# Exploring a nanobody's interface with a TonB C-terminal domain protein

Target, a TonB C-terminal domain-containing protein from Denitratisoma sp. DHT3: MAPLVPAPSEPMAIHHAPQPPVAATSVARQADAASAPIVTAARFDADYLRNPTPAYPPASRRFNEEGSVLLRVLVSAGGSPLRVEVRQGSGYRRLDEAAREAVARWRFVPARLGAEPVEAWVEVPVEFSLAS

Starting nanobody: EVQLQASGGGFVQPGGSLRLSCAASGATIIDSTIGWFRQAPGKEREFVSAIADGGAILHYYADSVKGRFTISRDNSKNTVYLQMNSLRAEDTATYYCAWSSDVTSVGNYDYWGQGTQVTVSS

Structure prediction before any mutation:
């Protein structure tokens, strides 16, 4: 039996949350490297994944709804989004659902514990702005 | 023809901050991707950050700058900014901005600005 890790494979930055995390999200994990295996976070932003941006809902454009949605995504060891939750909503359910539905169809680079892909959460901030 | 004007570079001590600007003309920063790259002498150009606006907006960062750099935009000025905090000597480079009509890619760009020099030294 082989350890099978046919993850989709390219790394993603932790592009998240309104505050790029203190470098601590990645650094905190790497600060623990001397006493634990290196952990790399799940990612969504590798160029080869070609994840489409969520579409702006037409009704939201019509009603001038704007805001940011912070999603958290449980990414499987294979790079699939197992759960997509709205961690902080935009104030408009339509925007929140548009972000959640689009990201549910994305592919991810899975997190790793050393060389092993593992299931982990990743945050995905999505902004809706009509400044066009 | 798209033109990109990068500015805001300078000399700064380690730990300091700078904000770079990339003003675009001939194309909008909406429905497009603006990326920042940097190149130190004798090294290959490397990706720093990008902002993609294809309806919703996504922000991208290289691992080496996460938590220290923030990309943002002002659509009324058709300008993208890179706020650079906690600067280190290894951030010394010429910084270039680039534009692409492809909002799904952060690696391929159609037009490039001239650079702006960032020097981090005490």
């Amino acid at each position: 039996m082989a350890p099978l890790v046919p993850a989709p494979s390219e790394p993603m930055a932790i592009h998240h949350a309104p505050q790029p995390p203190v470098a601590a999200t990645s650094v905190a994990r790497q600060a623990d490297a001397a006493s634990a295996p290196i952990v790399t976070a799940a990612r969504f932003d590798a160029d080869y994944l070609r994840n489409p941006t969520p579409a702006y809902p037409p009704a939201s454009r019509r009603f001038n709804e704007e805001g940011s949605v912070l999603l958290r995504v449980l990414v499987s060891a294979g790079g699939s989004p197992l759960r997509v939750e709205v961690r902080q909503g935009s104030g408009y359910r339509r925007l929140d659902e548009a972000a959640r539905e689009a990201v549910a169809r994305w592919r991810f680079v899975p997190a790793r514990l050393g060389a092993e892909p593992v299931e982990a959460w990743v945050e995905v901030p999505v902004e809706f702005s009509l400044a066009s | 023809e798209v033109q990109l004007q990068a500015s805001g570079g300078g000399f700064v001590q380690p730990g300091g901050s700078l904000r770079l600007s990339c003003a675009a003309s001939g194309a909008t920063i909406i429905d497009s991707t603006i990326g920042w790259f940097r190149q130190a002498p004798g090294k290959e150009r490397e990706f720093v950050s990008a902002i993609a606006d294809g309806g919703a907006i996504l922000h991208y960062y290289a691992d080496s700058v996460k938590g220290r750099f923030t990309i943002s935009r002002d659509n009324s000025k058709n300008t993208v900014y890179l706020q650079m905090n906690s600067l280190r000597a290894e951030d010394t480079a010429t910084y270039y901005c680039a534009w692409s009509s492809d909002v799904t890619s952060v690696g391929n760009y159609d037009y490039w600005g001239q650079g702006t020099q960032v020097t981090v030294s005490s």

Residues are numbered sequentially along each chain, not by an antibody scheme. Initially, the binder's CDR2 loop pairs its backbone with target P54 and E127 and rests against target T53, W106 and F128. Its CDR3 loop meets target D47 and R50, while its framework reaches target R43 and D45. Every structure here, and every gain, loss or tie in binding, is a computational estimate rather than a measurement.

## 1. G55N

Binder G55, in CDR2, grazes target T53, P54, Y56 and R61. Is G55N expected to leave the target bound more firmly than the starting design does?

Prediction: No, less firmly. The starting design remains the running best.

The variant has no reliable pose. Glycine may suit this spot because it needs little room and allows unusual backbone angles.

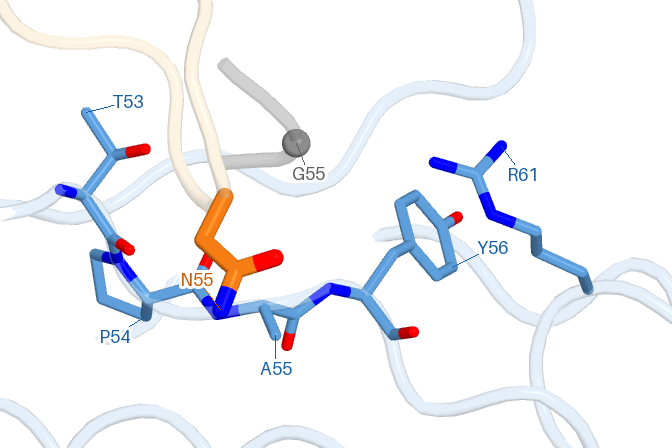
G55N laid onto the earlier pose, with the old residue gray, the new one orange, and target T53, P54, Y56 and R61 blue. Only one of the repeated predictions is pictured each time, with dashes for its possible hydrogen bonds; the text counts only contacts that most of the models share.

## 2. G107I

Binder G107, in CDR3, hydrogen-bonds through its backbone to target D47. Would G107I likely compromise the binder's modelled hold?

Prediction: Unlikely; the hold would probably tighten. G107I is carried forward.

The pose shifts, and I107 lies against target D47 in place of the hydrogen bond. Added contact surface may explain the gain.

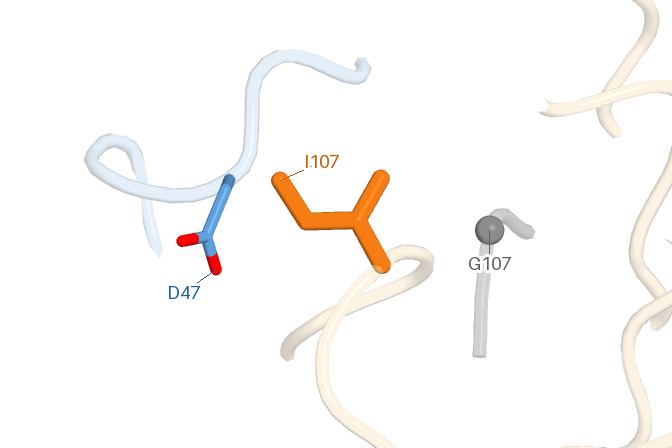
G107I beside target D47.

## 3. L58A

Binder L58, in CDR2, nestles against target T53, P54, W106 and V126. Claim: the L58A variant and the running best are predicted to bind about equally. True or false?

Prediction: False; the variant binds far worse. L58 stays.

No dependable pose emerges. Alanine is probably too short to fill this largely nonpolar patch.

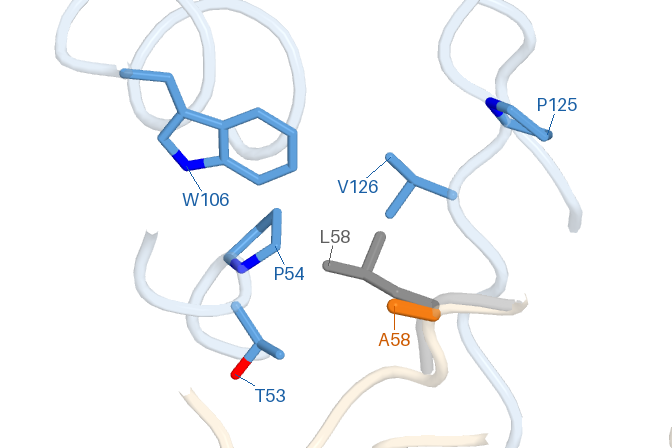
L58A laid onto the earlier pose, with target T53, P54, W106 and V126.

## 4. S105A

Binder S105, in CDR3, hydrogen-bonds to target D47. Does S105A leave computed binding better or worse than the running best's?

Prediction: Better. S105A joins G107I.

A105 only brushes target D47, but the pose shifts and binder N108 gains a backbone hydrogen bond to that aspartate. This rearrangement may outweigh losing the hydroxyl.

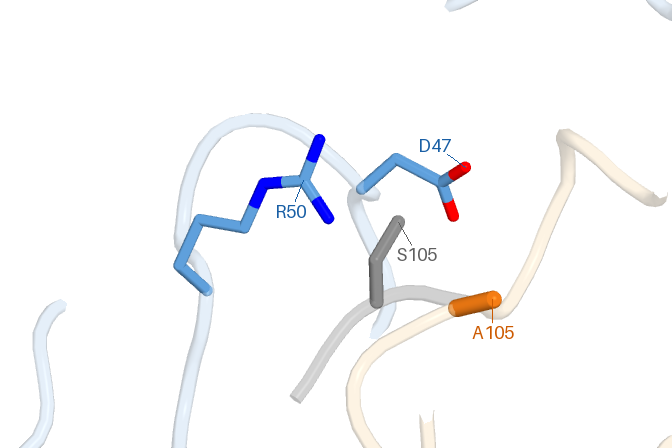
S105A with target D47 and R50.

## 5. G54D

Binder G54, in CDR2, now only skims target T53 and P54. Should we expect G54D to leave the target bound more firmly?

Prediction: No, far less firmly. G54 stays.

The variant cannot be placed with confidence. Aspartate may crowd the loop or restrict a bend that glycine permits.

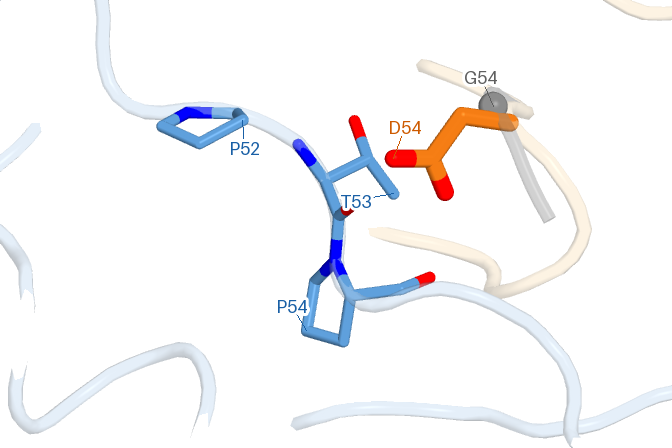
G54D laid onto the earlier pose, with target P52, T53 and P54.

## 6. V106I

Binder V106, in CDR3, leans on target D45 and hydrogen-bonds through its backbone to target D47. Would V106I likely weaken the predicted hold?

Prediction: Unlikely; the hold probably stays about the same. The running best keeps V106.

I106 preserves both contacts despite a shifted pose. Its extra carbon seems to fit without adding anything useful.

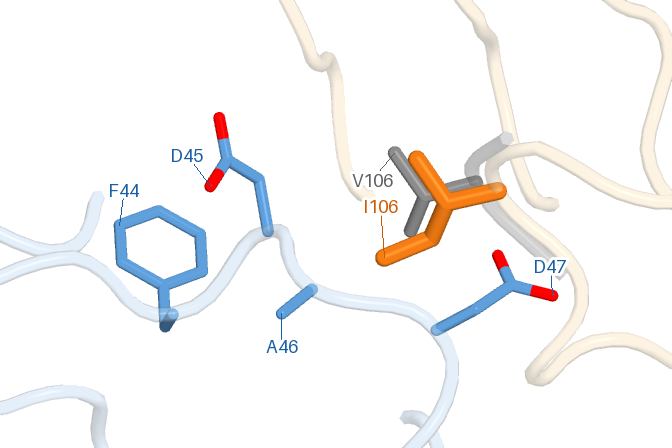
V106I with target F44, D45, A46 and D47.

## 7. L58S

Binder L58 currently sits against target T53, W106 and V126. Claim: the L58S variant matches the running best in modelled binding. True or false?

Prediction: False; the variant binds far worse and is dropped.

Its pose is uncertain. Small, polar serine fares like small, nonpolar alanine, suggesting that leucine's hydrophobic bulk matters.

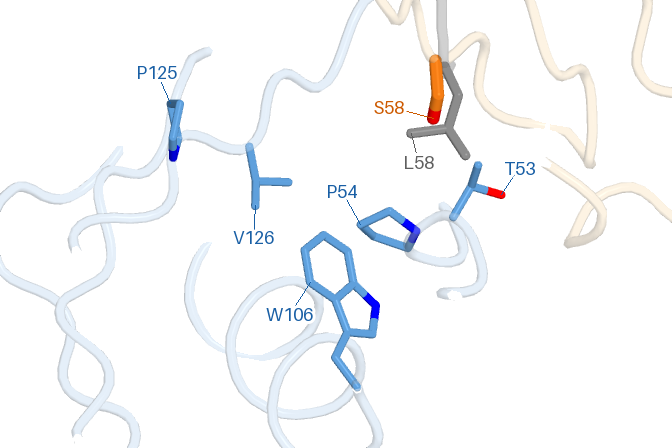
L58S with target T53, W106 and V126.

## 8. I57F

Binder I57, in CDR2, lies along target E127, their backbones hydrogen-bonded. Does I57F make predicted binding better or worse?

Prediction: Far worse. I57 stays.

No convincing bound arrangement appears. Isoleucine's β-branched shape favors an extended backbone, so it may support pairing with this target strand better than phenylalanine does.

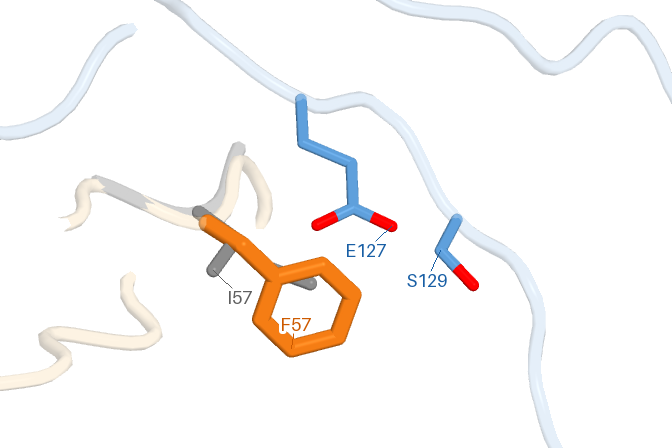
I57F laid onto the earlier pose, with target E127 and S129.

## 9. I107R

Binder I107 now both rests on target D47 and makes a backbone hydrogen bond to it. Is I107R predicted to leave the target bound more firmly than the running best does?

Prediction: Yes, far more firmly. R107 replaces I107 in the running best.

In a shifted pose, R107 keeps that hydrogen bond, forms a salt bridge with target D45 and hydrogen-bonds to D45's backbone. These gains apparently outweigh any repulsion from nearby target R43, which is also positive.

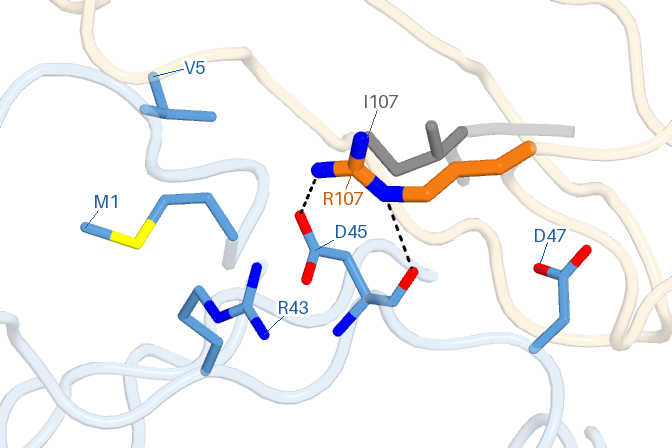
I107R with target R43, D45 and D47.

## 10. D53L

Binder D53, in CDR2, has no consistent contact with the target. Would D53L likely compromise the computed hold?

Prediction: Unlikely; the hold would probably tighten. D53L is carried forward.

L53 has no lasting target contact either. Elsewhere, binder G55 gains a backbone hydrogen bond to target T53, and binder R73 gains a salt bridge with target E127 and a hydrogen bond to target S129. Binder L58 loses its packing against target P54. The benefit seems indirect, perhaps arising from how CDR2 settles.

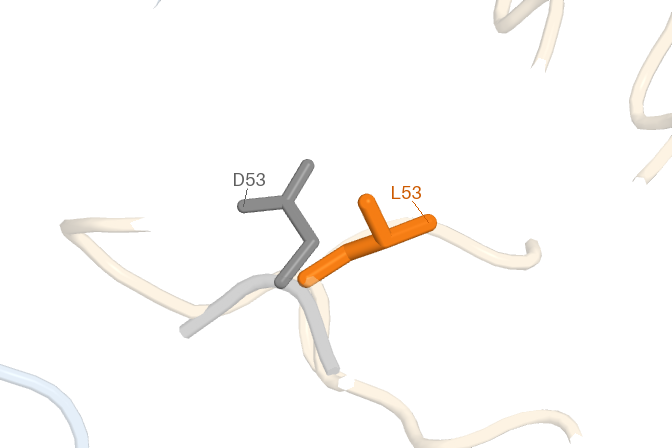
D53L, with no target residue close enough to draw.

## 11. G55P

The backbone of binder G55 now hydrogen-bonds to target T53. Claim: the G55P variant and the running best are expected to bind about equally. True or false?

Prediction: False; the variant binds far worse. G55 stays.

P55 touches target A55, but the hydrogen bond is gone. Proline lacks a backbone NH and stiffens the chain, either of which could upset this close approach.

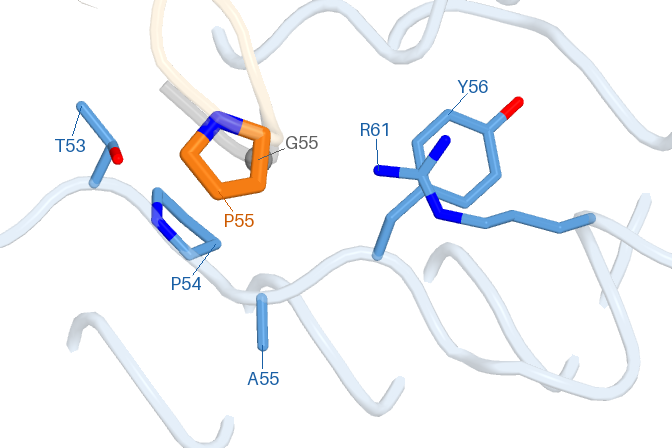
G55P with target T53, P54, A55 and Y56.

## 12. G55F

G55F puts an aromatic ring on the same binder glycine, whose backbone bonds to target T53. Is modelled binding better or worse?

Prediction: Far worse. The running best is unchanged.

No trustworthy pose is found. Polar, cyclic and aromatic replacements have each lost ground, pointing to a need for glycine's small size or flexibility.

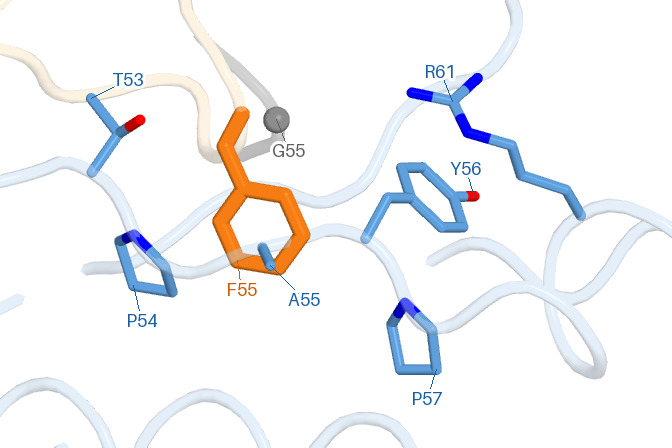
G55F laid onto the earlier pose, with target T53, A55, Y56 and R61.

## 13. I57K

Binder I57 still lies against target E127 and pairs with its backbone. Would you expect I57K to leave the target bound more firmly?

Prediction: No, less firmly. I57 is retained.

K57 keeps both contacts and adds a hydrogen bond to the backbone of target S129, so the contacts do not explain the loss. Lysine forms no salt bridge with target E127 and, like phenylalanine, lacks the β-branching that may help here.

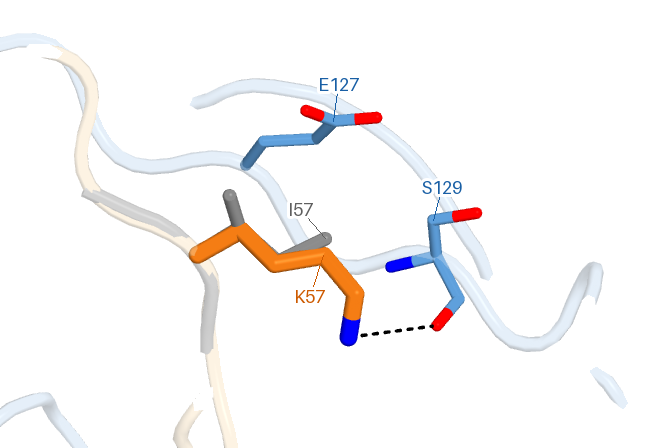
I57K with target E127 and S129.

## 14. G54E

Binder G54 makes only glancing contact with target T53. Would G54E likely compromise the modelled hold?

Prediction: Yes, likely compromising it severely. G54 stays.

E54 gains a backbone hydrogen bond to target T53, while binder G55 loses its own. As with aspartate, the side chain may distort the loop, though these acidic replacements cannot separate size from charge.

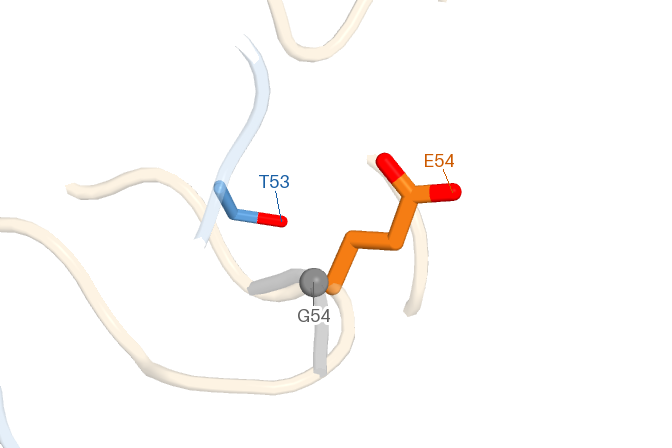
G54E beside target T53.

## 15. A56L

Binder A56, in CDR2, tucks against target P54 and F128 and shares a backbone hydrogen bond with P54. Claim: the A56L variant and the running best have about equal predicted binding. True or false?

Prediction: False; the variant binds far worse. A56 stays.

The variant finds no well-defined pose. Leucine probably overfills a space suited to a methyl group.

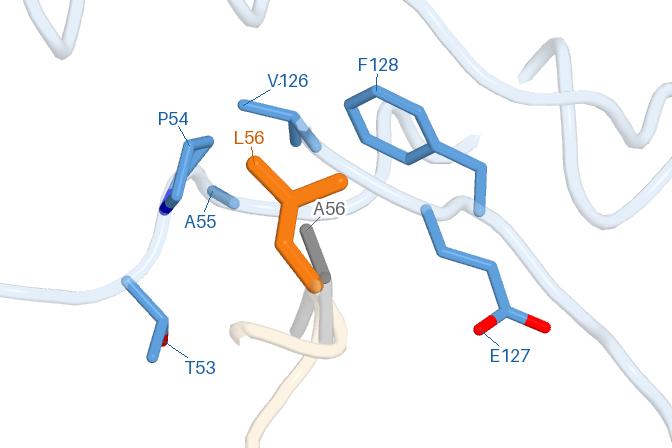
A56L laid onto the earlier pose, with target P54, V126, E127 and F128.

## What this target wants from a binder

The overall best is design 10: EVQLQASGGGFVQPGGSLRLSCAASGATIIDSTIGWFRQAPGKEREFVSAIALGGAILHYYADSVKGRFTISRDNSKNTVYLQMNSLRAEDTATYYCAWSSDVTAVRNYDYWGQGTQVTVSS

It carries D53L, S105A and G107R relative to the start. It is predicted to bind far better than the starting nanobody, and its interface is modelled with confidence.

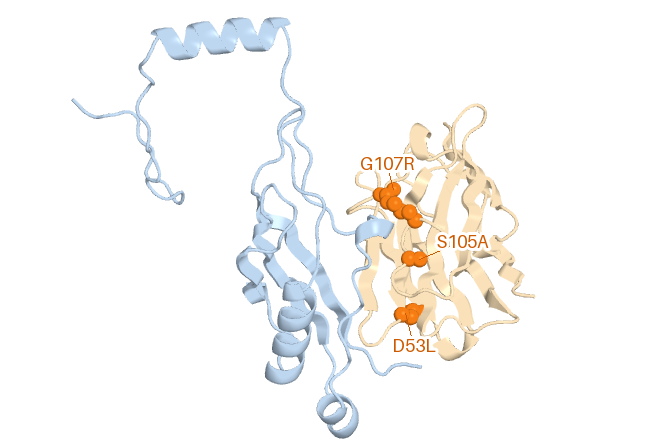
The final complex, with the target pale blue, the binder pale orange and side chains that differ from the start as orange spheres.

In CDR2, the predictions favor a close backbone fit to target T53, P54 and E127. On the binder, that means glycines at 54 and 55, small alanine at 56, β-branched isoleucine at 57, and hydrophobic leucine at 58 against target W106 and V126. Leucine is preferred to aspartate at binder position 53, perhaps because it indirectly helps framework R73 reach target E127.

In CDR3, they favor engaging the target's acidic D45 and D47. Binder R107 supplies a long, positive side chain, while the backbones of binder residues 106 to 108 hydrogen-bond to target D47. Alanine is preferred to serine at 105, and valine or isoleucine serves at 106. Binder D102 also forms a salt bridge with target R50, though no mutation tests it.

The predictions argue against acidic residues at binder position 54, replacing G55, enlarging A56, putting phenylalanine or lysine at 57, and shrinking L58.